The target is an AfsR/SARP family transcriptional regulator from Micromonosporaceae.

Target sequence: MTVQFRVLGPPEVVRNGRVVPLGGPKQQALLALFLLRPNRFVAAGWLVDALWDARPPASAQTTLRTYVAGLRRAVEPQRSHREPARVLRSHPRGYELRVDADAVDADGVLGG

Starting minibinder: MTEKEKRMIEIFKRLVKMPLKGSYKTEESIDEFARLLKEGIAEDPKNAGVIKAVEKQAEKKKKQL

The predicted pose of the binder on its target:
Amino acid sequence: MTVQFRVLGPPEVVRNGRVVPLGGPKQQALLALFLLRPNRFVAAGWLVDALWDARPPASAQTTLRTYVAGLRRAVEPQRSHREPARVLRSHPRGYELRVDADAVDADGVLGG
Amino acid sequence: MTEKEKRMIEIFKRLVKMPLKGSYKTEESIDEFARLLKEGIAEDPKNAGVIKAVEKQAEKKKKQL
Repeated sequence: MTVQFRVLGPPEVVRNGRVVPLGGPKQQALLALFLLRPNRFVAAGWLVDALWDARPPASAQTTLRTYVAGLRRAVEPQRSHREPARVLRSHPRGYELRVDADAVDADGVLGG
Repeated sequence: MTEKEKRMIEIFKRLVKMPLKGSYKTEESIDEFARLLKEGIAEDPKNAGVIKAVEKQAEKKKKQL
């Protein structure tokens, strides 16, 4: 049970050899933004500015939270609801995507 | 916004446009994609291992062309 990230082309999450659907272009762009700053705090405001080219809609913060929730489900297996988020962490004003070096190398992924 | 944050947004904008142009499907475009991504990641030296992984993925994708 492994989670891997593809970064060269459309960004993708791969779990157990299969691409996990992320949704539309904004959700894919969100993954790209996290992969550009892996293992670091990423401010929610910065994500909003990047996703909407500094012209965010009134609902941007709520929409971002929805996108983050979807991405979290993609990168974190449904093991236990009592365990804290370990891959896509939430902080008071932002998030952090944990990316191990071997998680970027999607060796042996077939079809996906 | 800091200069690093502005630079990261510029890199992001370039990275998002490359798939729309279909330009990630040649060796040259894969190398350019990898170069931009590593430039962003290299702003934090603790991610040196991630940078090496990006290099490995780039070579692998070029072999799949």

Every structure and effect described here comes from a computed prediction of the interface, not from measurement.

## A shorter side chain in helix 2

What does L37V do to the binder? It is predicted to be damaging. L37 rests against target V7 and L36, and with valine the binder has no reliable placement. The shorter side chain probably cannot reach across this hydrophobic patch, so leucine stays.

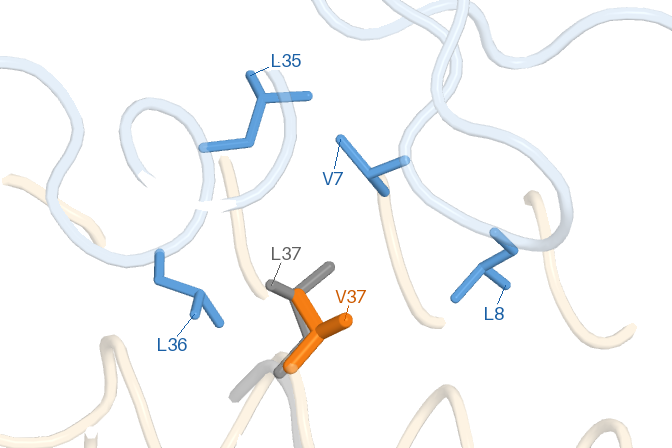
L37V near target V7, L8, L35 and L36, with the old side chain gray, the new one orange and the target blue. Each close-up shows one of several predicted models, with close polar atoms joined by dashes; the text follows the consensus of the predictions, so the two can differ.

## Glutamine and glycine

How do M8Q and A34G fare together? The prediction is a damaging one. In helix 1, M8 lies against target L36, R37 and W46, while A34 in helix 2 only grazes target L8. The mutant's position is uncertain: glutamine may be too polar here, or glycine may loosen its helix.

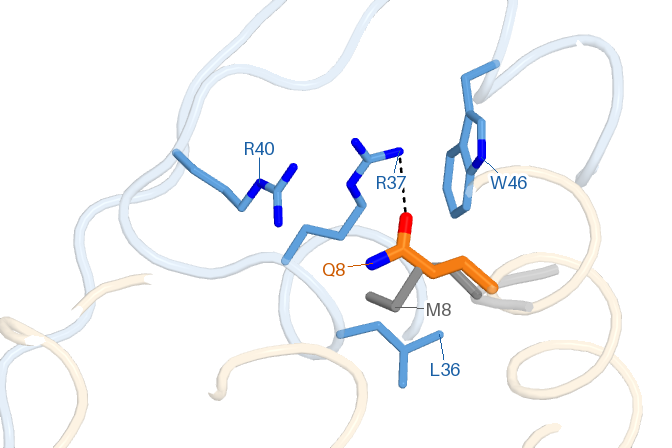
M8Q beside target L36, R37, R40 and W46.

## Editing helices 1 and 3

What about P19Q with K61E? This pair is predicted to be severely damaging. P19 in helix 1 touches target P10, and K61 in helix 3 lies against target L8 and hydrogen-bonds to its backbone. Glutamate cannot donate such a bond, but with two edits and no dependable model, the cause stays open.

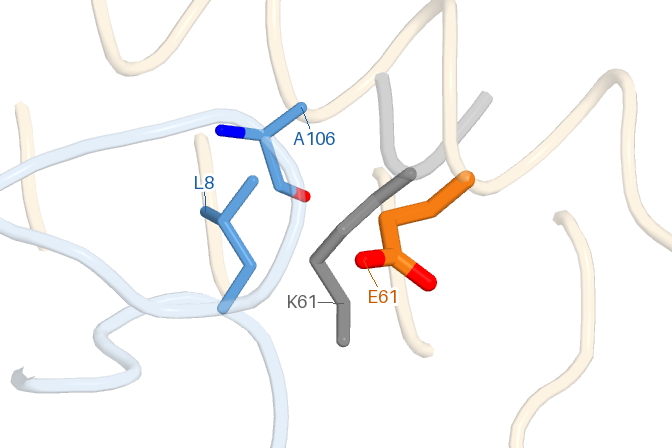
K61E with target L8 and A106.

## A loop edit and a charge reversal

What if K61E comes with N47S instead? The mutant is predicted to be damaging. The binder's loop residue N47 hydrogen-bonds to target N39 and the backbone of target P38, which serine may be too short to reach. No clear binding mode emerges, and either edit could be responsible.

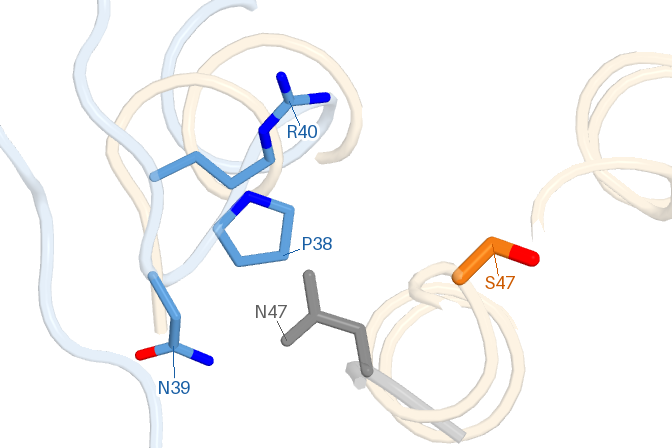
N47S, laid onto the earlier pose, near target P38, N39 and R40.

## Two aromatic rings

Do M8Y and K56F make a difference? They are predicted to be tolerated, with little net change. Y8 keeps target L36 but gives up target R37 and W46, and F56 in helix 3 finds no steady partner. A new hydrogen bond from binder Q57 to the backbone of target A106 may compensate. The starting sequence remains the best design so far.

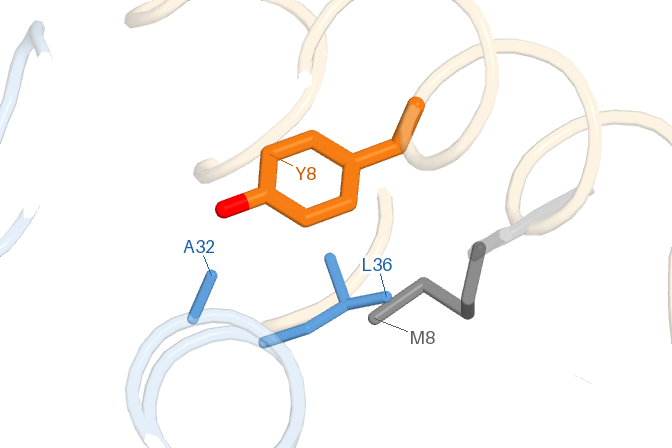
M8Y near target A32 and L36, with the old binder laid onto the new pose.

## Two acidic residues

How does the binder respond to L37E and A58D? The predicted effect is strongly damaging. L37 covers target V7 and L36, and A58 in helix 3 brushes target L8. The mutant cannot be placed with confidence, plausibly because burying charges against these nonpolar residues is costly.

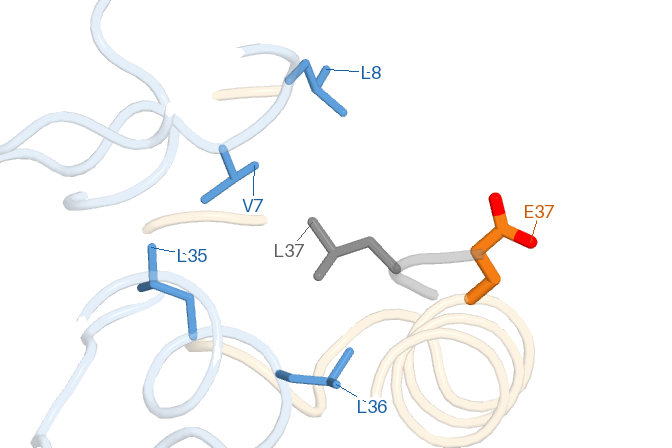
L37E, laid onto the earlier pose, among target V7, L8, L35 and L36.

## Trimming two helices

What happens when V54A joins L37V? Together they are predicted to be highly damaging. V54 in helix 3 only skims target V7, L8 and V104, yet this mutant, whose placement is unresolved, fares worse than L37V alone. V54 may therefore help fill the same patch or support the binder's fold.

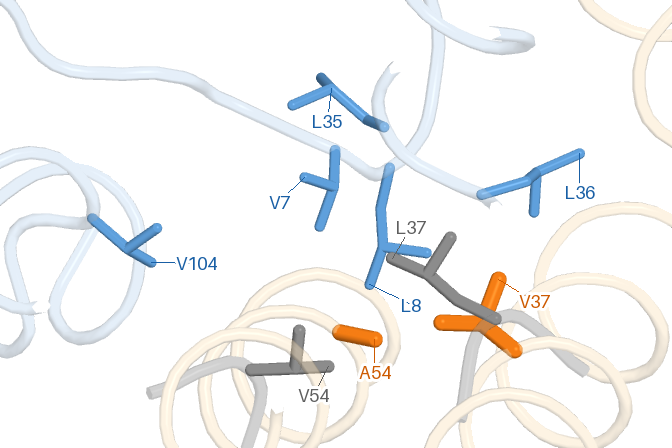
L37V and V54A with target V7, L8, L35, L36 and V104.

## Smaller hydrophobic residues

Where do F33L and V50A lead? To a mutant predicted to be damaging. F33 in helix 2 leans on target L8, and V50 in helix 3 sits loosely near target P38, V99 and V104. Lost nonpolar bulk is a reasonable explanation, though the new contacts are too uncertain to read.

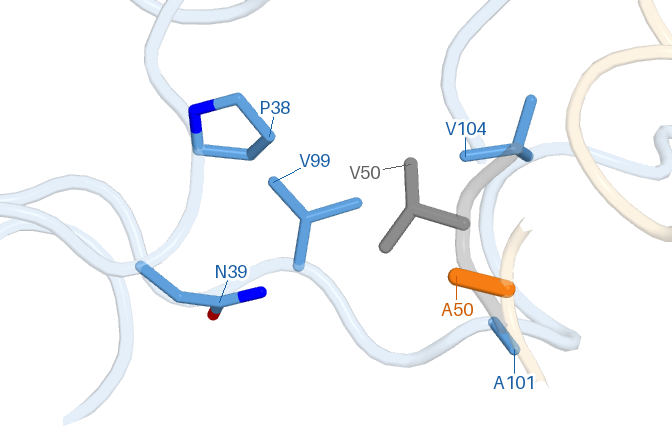
V50A, laid onto the earlier pose, near target P38, N39, V99, A101 and V104.

## Tyrosine near the N-terminus

What is the effect of E5Y alone? This helix 1 edit is predicted to be damaging. E5 meets target W46 through packing and a backbone hydrogen bond. A bulky ring may disturb that fit, although there is no trustworthy complex to confirm it.

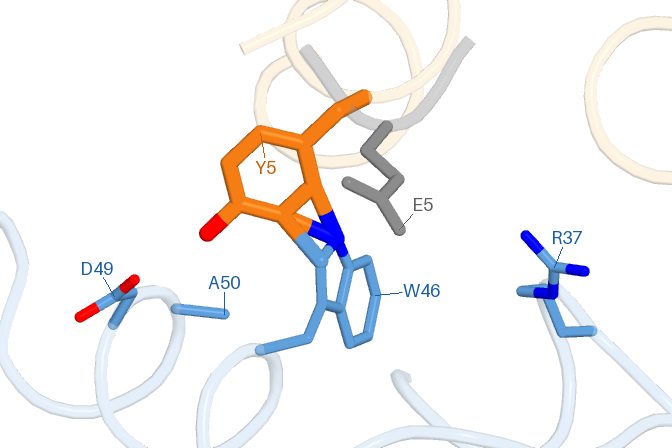
E5Y beside target R37, W46, D49 and A50.

## Leucine in helix 3

How does A53L turn out? It is predicted to be very damaging. A53 sets its methyl group against target V104, and the mutant has no well-defined position on the target. Leucine probably needs more room than this spot offers.

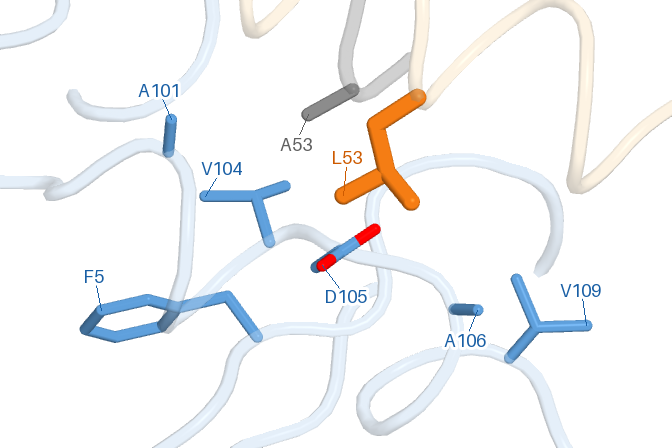
A53L with target F5, A101, V104, D105, A106 and V109.

## A ring for a flexible chain

What does F12M bring to helix 1? The edit is predicted to be advantageous. F12 contacts target A29, L33 and A50; methionine keeps the first two and adds target A32, while binder I9 picks up target A50. A flexible chain may settle more easily on this helical surface. The mutant becomes the best design so far.

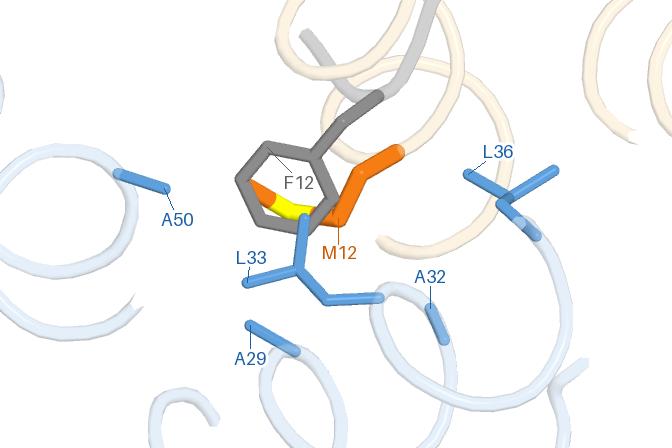
F12M among target A29, A32, L33, L36 and A50.

## Methionine and phenylalanine

With M12 in place, what do S23M and A53F do? They are predicted to be severely damaging. The binder's loop residue S23 has no steady target partner, whereas A53 now touches target A101 and V104. The mutant's arrangement is unclear, but the A53L result points to crowding at position 53.

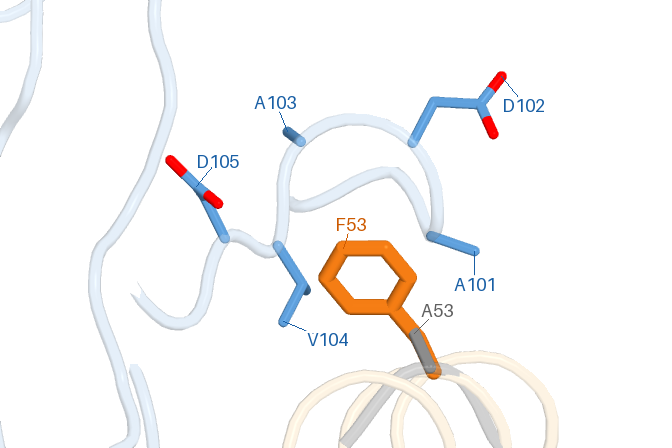
A53F, laid onto the earlier pose, near target A101, D102, A103, V104 and D105.

## Methionine and alanine

And S23M paired with K61A? This too is predicted to be severely damaging. K61 lies along target L8 and A106, contacts that alanine would probably lose. No convincing complex forms in the model, and since neither edit is tried alone, S23M may share the blame.

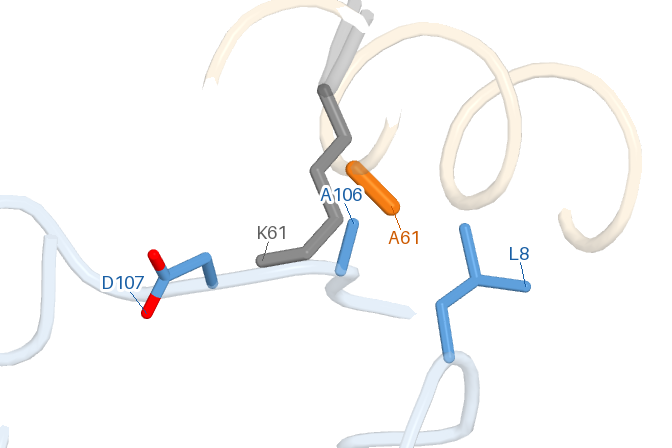
K61A, laid onto the earlier pose, beside target L8, A106 and D107.

## Larger hydrophobic residues

What comes of L37W with V50F? The pair is predicted to be strongly advantageous. L37 at this stage touches only target V7; tryptophan spans target V7, L35 and L36 and hydrogen-bonds to the V7 backbone. Where V50 makes only glancing contact, F50 presses on target L35, P38, V99 and V104.

The rings seem to fill spare hydrophobic space, consistent with the damage in mutants that shrink these positions, though their contributions cannot be separated. Both edits join F12M in the best design so far.

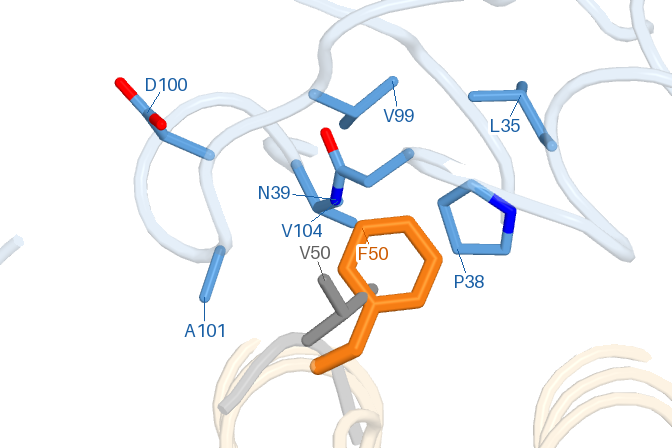
V50F with target L35, P38, N39, V99, D100, A101 and V104.

## Isoleucine and leucine

How do P19I and I41L affect this design? They are predicted to be advantageous. Binder position 19 trades target G9 and P10 for P11 and A29, while position 41 in helix 2 keeps target L36 and adds P38. The binder also shifts, bringing its M12 against target W46 and A50. Removing proline may let helix 1 settle differently, but either edit could drive the gain. Both are carried forward.

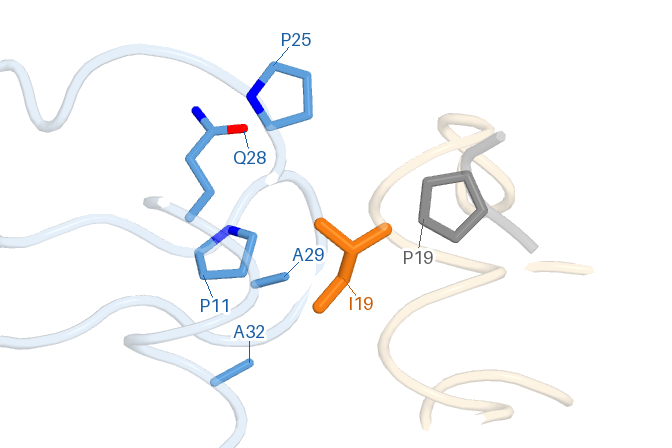
P19I near target P11, P25, Q28, A29 and A32, with the old binder laid onto the new pose.

## Valine and glycine

Do L20V and N47G change the picture? The prediction is that they are tolerated, without clear gain. In helix 1, V20 keeps target P25 but loses K26. Binder N47, by now only resting on target P38, gives way to a glycine that hardly reaches it. A new hydrogen bond from binder K46 to the backbone of target N39 may offset this. Neither edit is kept.

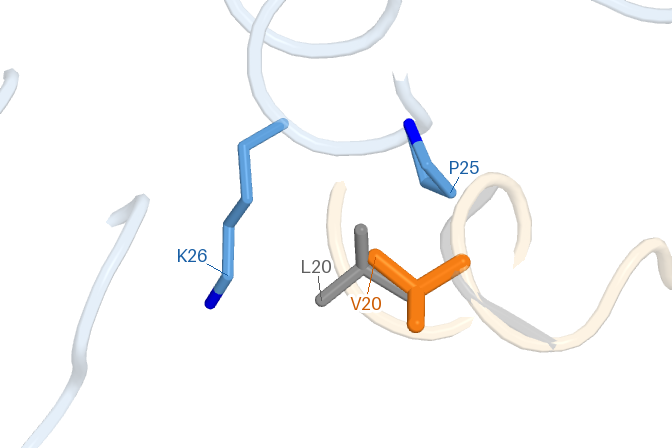
L20V beside target P25 and K26.

## An isomer and a neutralized charge

What follows from L20I and E43A? They are predicted to be tolerated, leaving the design about level. I20 holds target P25 but not K26, and A43 in helix 2 loses the salt bridges to target R37 and R40. Those charge pairs apparently contribute little. The best design so far is unchanged.

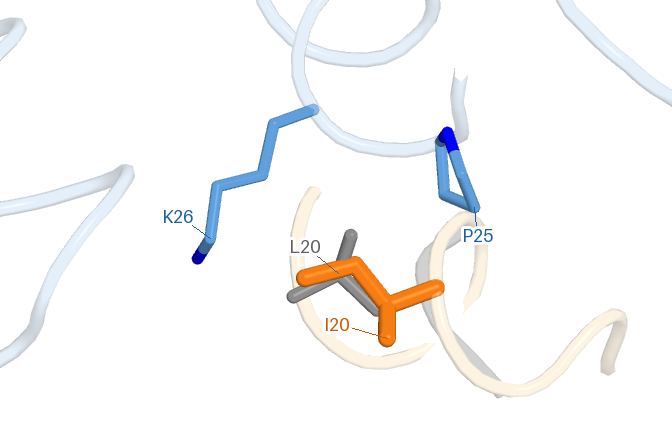
L20I beside target P25 and K26.

## What the target wants

The overall best design carries F12M, P19I, L37W, I41L and V50F. Its interface is confidently modelled, and the edits together are predicted to be strongly advantageous over the start.

Final sequence: MTEKEKRMIEIMKRLVKMILKGSYKTEESIDEFARLWKEGLAEDPKNAGFIKAVEKQAEKKKKQL

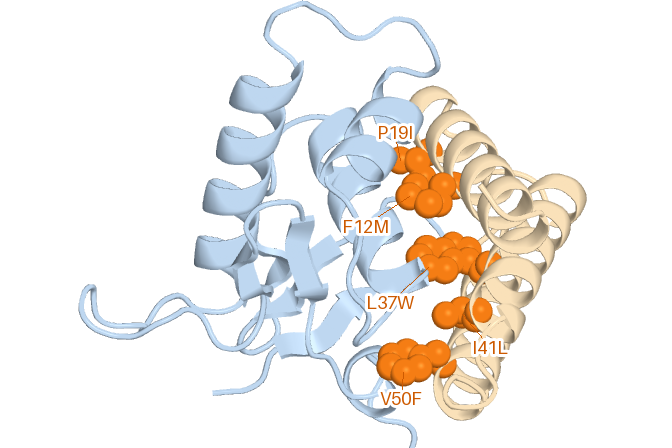
The final complex, with the target pale blue, the binder pale orange and the changed side chains as orange spheres.

The predictions favor a binder that fills the hydrophobic surface around target V7, L35, L36, P38 and V104. Large aromatics at binder positions 37 and 50 give the biggest gain as a pair. Flexible methionine suits position 12, facing target L33, W46 and A50, and aliphatic residues at binder positions 19 and 41 help together. Binder Q57 adds hydrogen bonds to the target backbone, though no mutant tests it.

The predictions also favor keeping binder position 53 small and retaining E5 over tyrosine. They argue against shrinking position 37 and, from paired edits only, against acidic residues beside the hydrophobic patch or replacing K61 in the earlier designs. The salt bridges from binder E43 appear dispensable, suggesting that close nonpolar fit matters more here.